# Side-chain changes in a minibinder against a HEPN domain-containing protein

The target is a HEPN domain-containing protein from Chloroflexota.

Target sequence: MSRFIPAAERIRRAHKLILKARDLPVPAEFGKYNLTYIAEVKDLLQQARDLVKFIPYTPTATDEMKAEVKQIFEDADLANQELLH

Starting binder sequence: SITRMHVIMVIKYYLKTGNEKVARSGIEAFREIAVEEGASAEIFSLFDKADEYVKAKDKDKLRELLNEIS

A model of the two together, with the target as the first chain:
Amino acid sequence: MSRFIPAAERIRRAHKLILKARDLPVPAEFGKYNLTYIAEVKDLLQQARDLVKFIPYTPTATDEMKAEVKQIFEDADLANQELLH
Amino acid sequence: SITRMHVIMVIKYYLKTGNEKVARSGIEAFREIAVEEGASAEIFSLFDKADEYVKAKDKDKLRELLNEIS
């Protein structure tokens, strides 16, 4: 299924997953400590990382692609910090 | 401390629901908070035990741990 997803599309989808995590409603009960909310945030951020984690090691990876992947990991880490801390 | 309450929260959640994935995600997140807050080695030991028992699906050990720290 995902075998033929181009790197640019993987990067675009990874950014969308991070935005989706940031857009999740914070629950009324327990807020950011709500365990279901925590699990969904971490799952979305991990899916984003997984989409792009091998791009830098492919023979066609450009410096621009490597920088975009680095940015995605930084964005995912920042989202984890801001949403869950 | 608040981080001890986080350990209690995760254990109770798993005992109630059996949802390993959510419980372990919670352990991960609360451990990160515990690092940020400079929690004691005891607190990290409690998270490690909780995670181990959740992975093993060992509810008896989790109930024992809960009784110790409650």

All structures and binding effects described here are computed predictions, not experimental measurements.

## Leu66 to Lys

Binder Leu66, in helix 4, has no lasting contact with the target. Changed to Lys, it gives a mutant predicted to match the parent sequence, the best design so far. The lysine is equally uninvolved in the interface, and Leu66 stays.

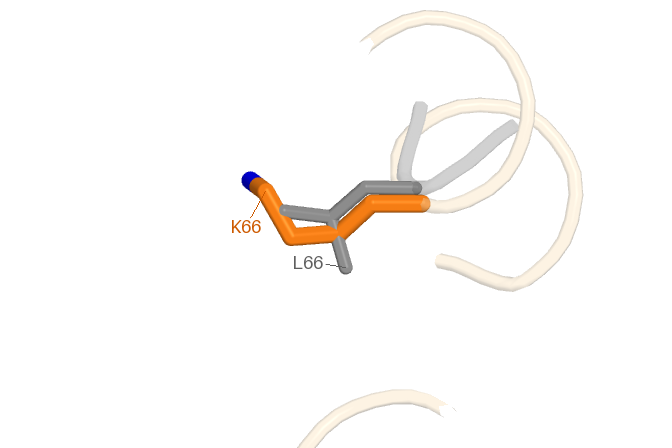
Leu66 to Lys, with the old side chain gray, the new one orange and no target residue (blue in these close-ups) near enough to draw. Dashes in these pictures mark polar contacts in a single prediction; the discussion ignores those that don't recur across predictions.

## Ala29 to Ser

Binder Ala29, in helix 2, rests against target Ile38. With a change to Ser, predicted affinity increases, and the mutant becomes the parent sequence. The serine grazes target Ile38, Lys42 and Leu84. A small polar group may suit this partly charged spot, although no hydrogen bond appears to account for the gain.

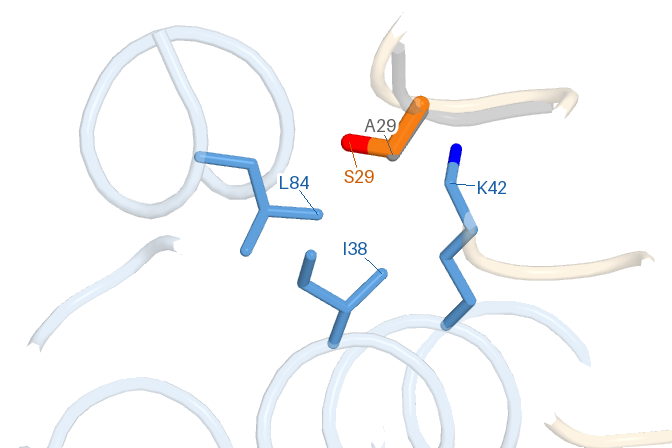
Ala29 to Ser, with target Ile38, Lys42 and Leu84.

## Ile2 to Leu

Binder Ile2, in the N-terminal loop, lies against target Tyr33. With Leu in place, the target is predicted to be engaged about as well as before. Leucine only brushes the ring, suggesting that close packing here matters little. Ile2 is retained.

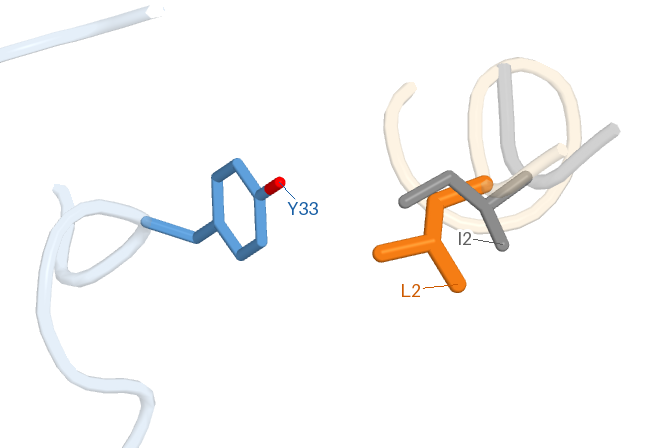
Ile2 to Leu, with target Tyr33.

## Glu28 to Lys

Binder Glu28, in helix 2, lies along target Lys42 and forms a salt bridge with it. If it becomes Lys, the binder is expected to bind far worse. The mutant cannot be placed reliably on the target, plausibly because the two lysines repel each other. The change is rejected.

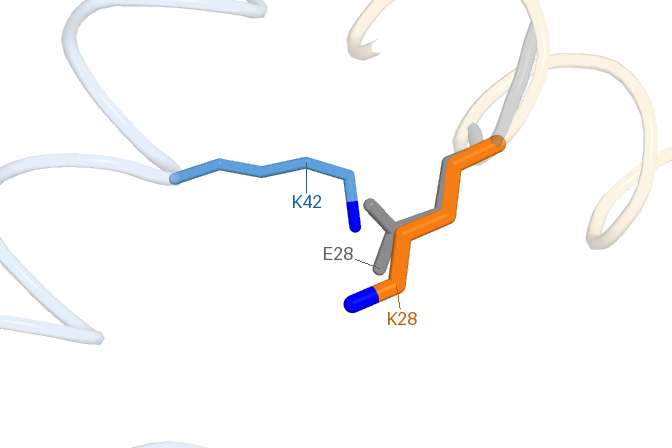
Glu28 to Lys, overlaid on the parent's pose, with target Lys42.

## Glu52 to Ala

Binder Glu52, in helix 3, makes no persistent target contact. The Ala mutant is a stronger predicted binder and becomes the parent sequence. Alanine makes no such contact either, but binder Met9 now meets target Leu35, and binder Val22 meets target Thr36. The effect is presumably indirect, perhaps arising from alanine's preference for helices.

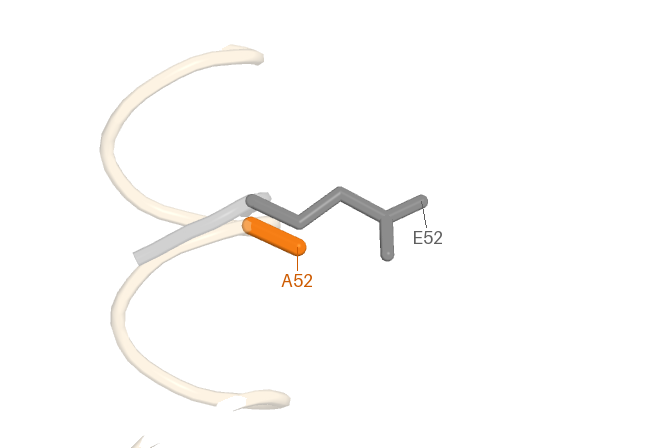
Glu52 to Ala, with no target residue close enough to show.

## Leu66 to Lys, with Ser29 and Ala52 present

Binder Leu66 still lies outside the interface. Should it become Lys in this background, recognition is predicted to deteriorate. The lysine stays clear of the target, yet the contacts gained with Ala52 disappear, while binder Met9 and Ile33 meet target Tyr33 and binder Glu32 leans on target His85. This suggests a shift in seating, though the contacts do not explain why the same change was neutral earlier. Leu66 is kept.

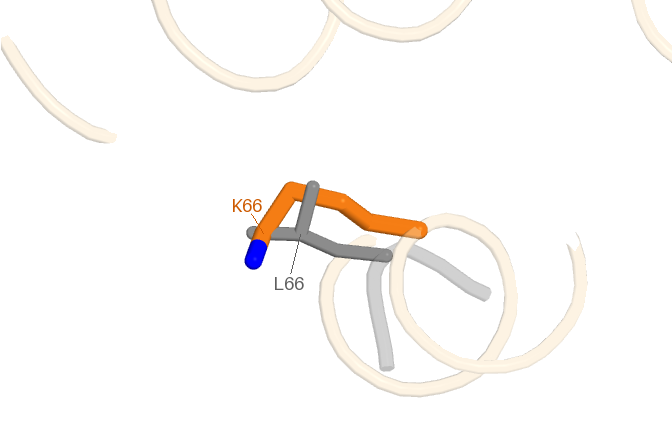
Leu66 to Lys in the newer background, with no target residue in range.

## Phe30 to Met

Binder Phe30, in helix 2, fits against target Tyr33, Leu35 and Ile38. Changing it to Met gives a mutant predicted to underperform the parent sequence by a wide margin, and Phe30 remains.

Methionine reaches only target Tyr33, on which binder Ile2, Met9 and Ile33 also settle. The salt bridge from binder Lys21 to target Asp43 is lost, as is the packing of binder Ser25 on target Ala39 and binder Glu28 on target Lys42. A flexible chain apparently cannot replace the broad ring that spans this hydrophobic patch.

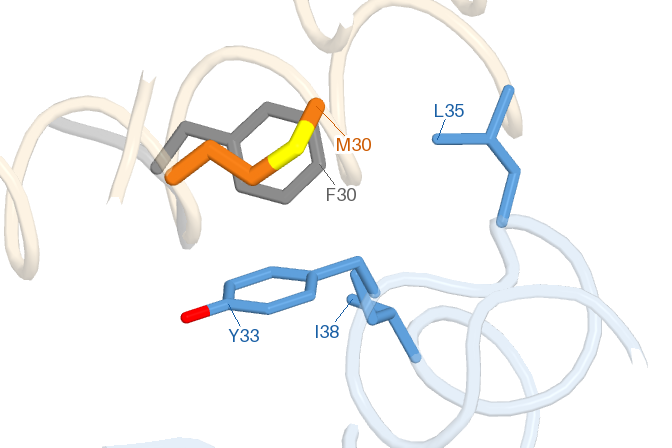
Phe30 to Met, with target Tyr33, Leu35 and Ile38.

## Ser1 to Thr

Binder Ser1, at the tip of the N-terminal loop, has no regular partner on the target. With a change to Thr, predicted affinity stays about level. Threonine skims target Tyr33, probably too lightly to matter, and is not adopted.

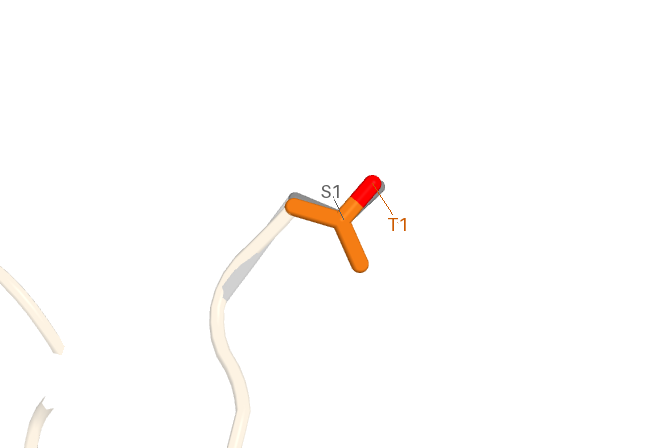
Ser1 to Thr, with no target residue near enough to draw.

## Ser25 to Ala

Binder Ser25, in helix 2, sits against target Ala39. With Ala in place, the target is predicted to be engaged better, and this mutant becomes the parent sequence. The same contact persists. A methyl group likely suits the nonpolar partner better than a hydroxyl, which is costly to bury, and may also steady the helix.

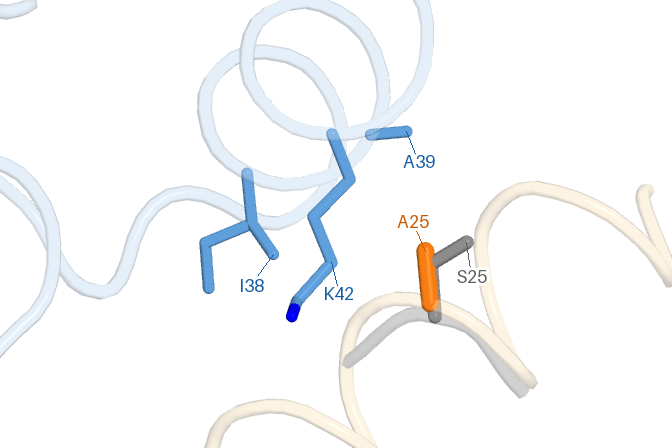
Ser25 to Ala, with target Ile38, Ala39 and Lys42.

## Glu36 to Ile

Binder Glu36, in helix 2, hydrogen-bonds to target Gln81 and His85 and also rests on the histidine. If it becomes Ile, the binder is expected to bind about equally well. Isoleucine loses the hydrogen bonds but still touches His85, while binder Glu32 gains packing on target His85 and binder Ile33 on target Tyr33. Packing may thus offset the lost polar contacts. Glu36 stays.

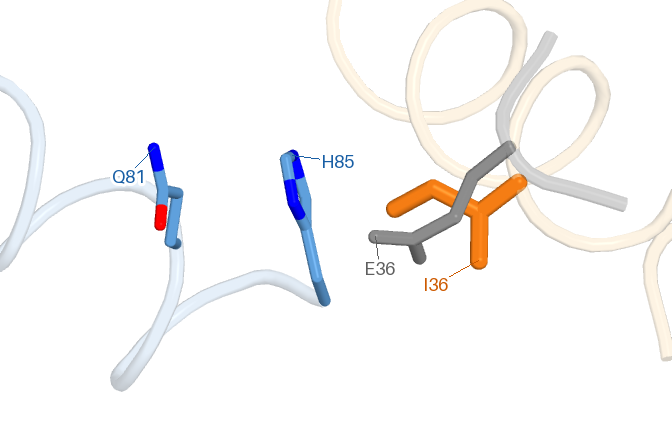
Glu36 to Ile, with target Gln81 and His85.

## Glu28 to Gln

Binder Glu28 retains its packing and salt bridge with target Lys42. The Gln mutant, set against the parent sequence, is a roughly equivalent predicted binder. Glutamine keeps the packing without the charge, implying that this salt bridge is dispensable. The change is not carried forward.

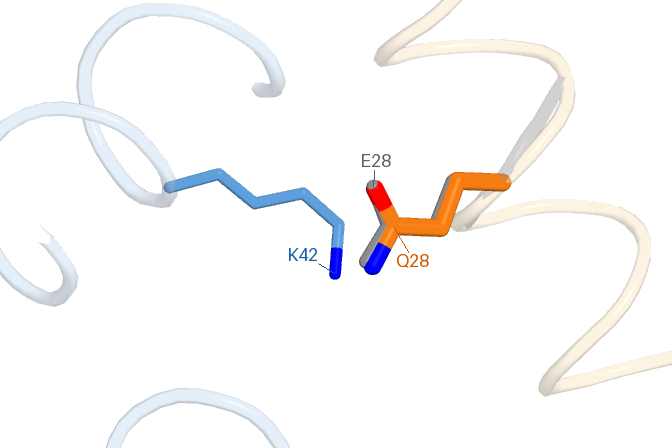
Glu28 to Gln, with target Lys42.

## Phe30 to Lys

Binder Phe30 covers target Tyr33, Leu35 and Ile38. Should it become Lys, recognition is predicted to deteriorate sharply. Lysine makes only glancing contact with target Tyr33 and Ile38, and binder Tyr13 parts from target Thr36. Like methionine, it seems unable to fill the ring's space, and it also brings charge to a hydrophobic surface. Phe30 is retained.

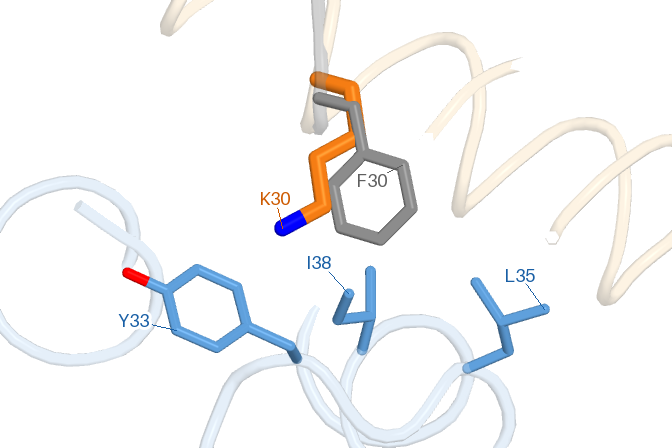
Phe30 to Lys, with target Tyr33, Leu35 and Ile38.

## Glu32 to Tyr

Binder Glu32, in helix 2, forms a salt bridge with target Lys42 and hydrogen bonds with target Asn80 and His85. Changed to Tyr, it gives a mutant predicted to fall far short of the parent sequence, so Glu32 stays.

Tyrosine merely rests on target His85. Binder Tyr13 and Val22 leave target Thr36, and binder Ile33 moves from target His85 to Tyr33. Loss of the polar network is the likely cause, possibly compounded by the ring's bulk.

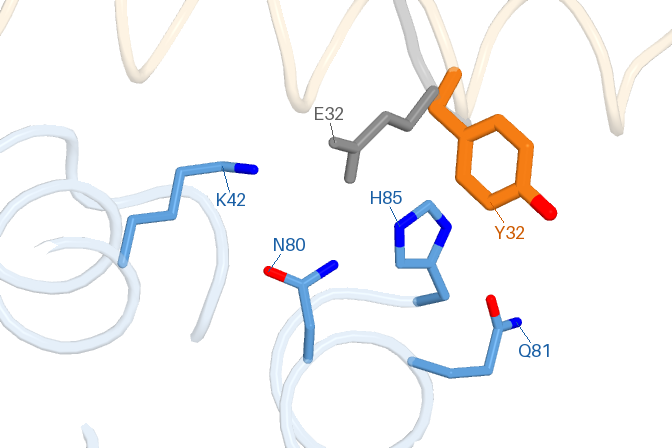
Glu32 to Tyr, with target Lys42, Asn80, Gln81 and His85.

## Glu32 to His

Binder Glu32 links target Lys42, Asn80 and His85. With a change to His, predicted affinity drops steeply. Histidine touches target His85 but reproduces none of the polar bonds, and binder Glu28 loses its packing on target Lys42. A smaller, polar ring appears to be no substitute for the carboxylate either, and the change is discarded.

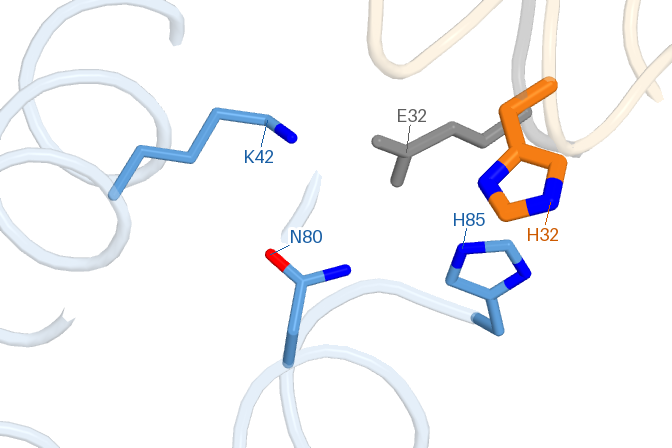
Glu32 to His, with target Lys42, Asn80 and His85.

## Ser29 to Val

Binder Ser29 lies against target Ile38 in the current parent sequence. With Val in place, the target is predicted to be engaged far worse, and Ser29 is kept.

Valine presses on target Ile38, Lys42 and Leu84, and binder Glu32 gains packing on target His85. However, binder Met9 loses target Leu35, while binder Tyr13 and Val22 lose target Thr36. The branched side chain may be too large for the gap, gaining local contact by prying the interface apart elsewhere.

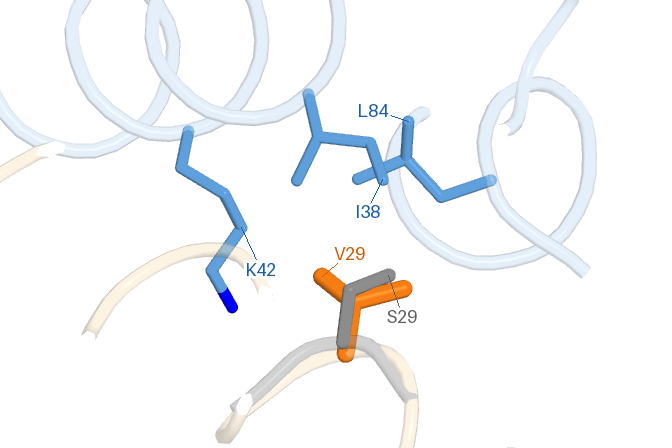
Ser29 to Val, with target Ile38, Lys42 and Leu84.

## Glu28 to Asp

Binder Glu28 reaches across to pair with target Lys42. If it is shortened to Asp, the binder is expected to bind about equally well. Aspartate holds no stable target contact, so even the packing seems optional, and the earlier penalty for lysine probably reflects its positive charge. Glu28 remains.

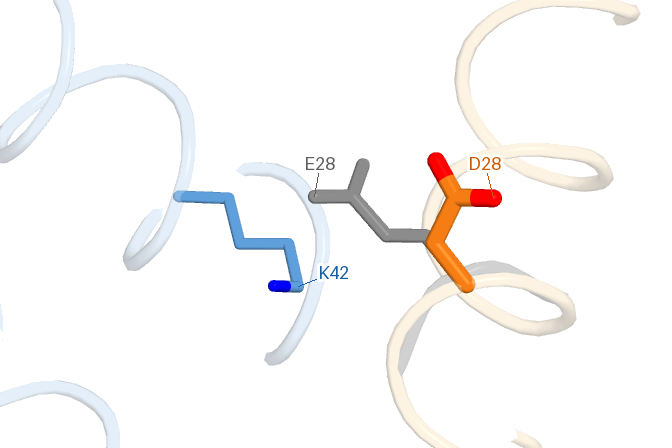
Glu28 to Asp, with target Lys42.

## Lys57 to His

Binder Lys57 occupies a loop with no sustained target contact. The His mutant is a comparable predicted binder to the parent sequence. Histidine likewise stays off the target, which probably explains the indifference, and Lys57 is kept.

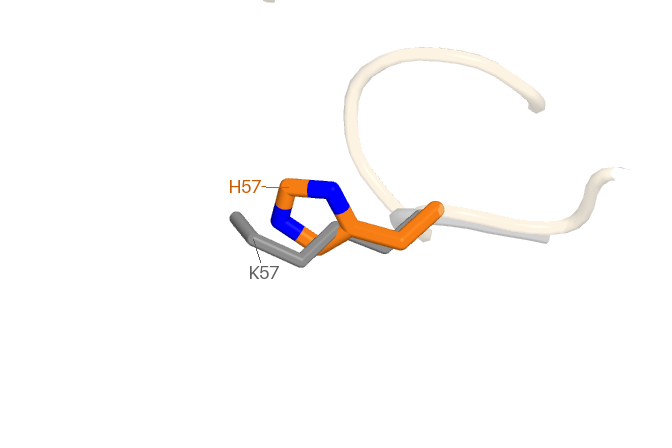
Lys57 to His, with no target residue close enough to show.

## Glu32 to Lys

Binder Glu32 pairs with target Lys42 and hydrogen-bonds to target Asn80 and His85. Should it become Lys, recognition is predicted to deteriorate severely. No dependable bound arrangement emerges. The change presumably removes the polar network and sets like charges together, and it is rejected.

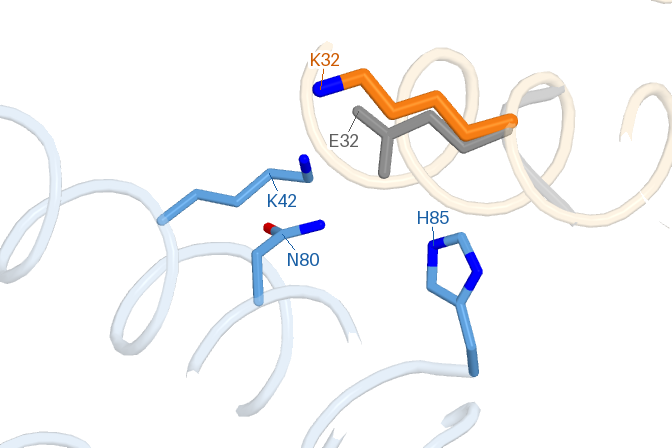
Glu32 to Lys, overlaid on the parent's pose, with target Lys42, Asn80 and His85.

## The resulting design

The best design carries Ala29 to Ser, Glu52 to Ala and Ser25 to Ala. It is predicted to bind far better than the starting binder, and its interface is modelled with confidence.

Final binder sequence: SITRMHVIMVIKYYLKTGNEKVARAGIESFREIAVEEGASAEIFSLFDKADAYVKAKDKDKLRELLNEIS

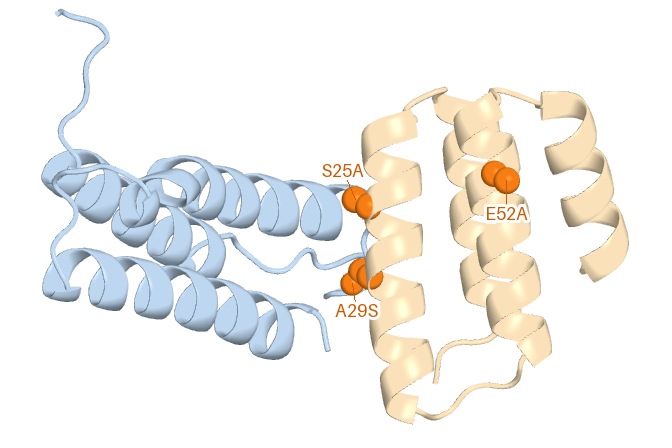
The final complex, with the target pale blue, the binder pale orange and the changed side chains as orange spheres.

## What the target asks of a binder

The predictions favor an interface carried by binder helix 2, with an aromatic ring at position 30 across target Tyr33, Leu35 and Ile38, and a carboxylate at position 32 among target Lys42, Asn80 and His85. They disfavor Met or Lys at the former and Tyr, His or Lys at the latter. Small side chains suit the nearby close contacts: Ala at binder position 25, facing target Ala39, and Ser at 29, facing target Ile38, where Val should be avoided.

Binder His6, Met9, Val10, Tyr13 and Val22 add packing around target Phe30, Tyr33, Leu35 and Thr36, and binder Lys21 pairs with target Asp43, though none of these binder residues is varied here. Binder position 28 accepts Glu, Gln or Asp, but positive charge beside target Lys42 is strongly disfavored. Binder position 36 accepts Glu or Ile, and the N-terminus tolerates conservative changes. Away from the interface, the predictions favor Ala at binder position 52 and, in the later background, Leu over Lys at 66.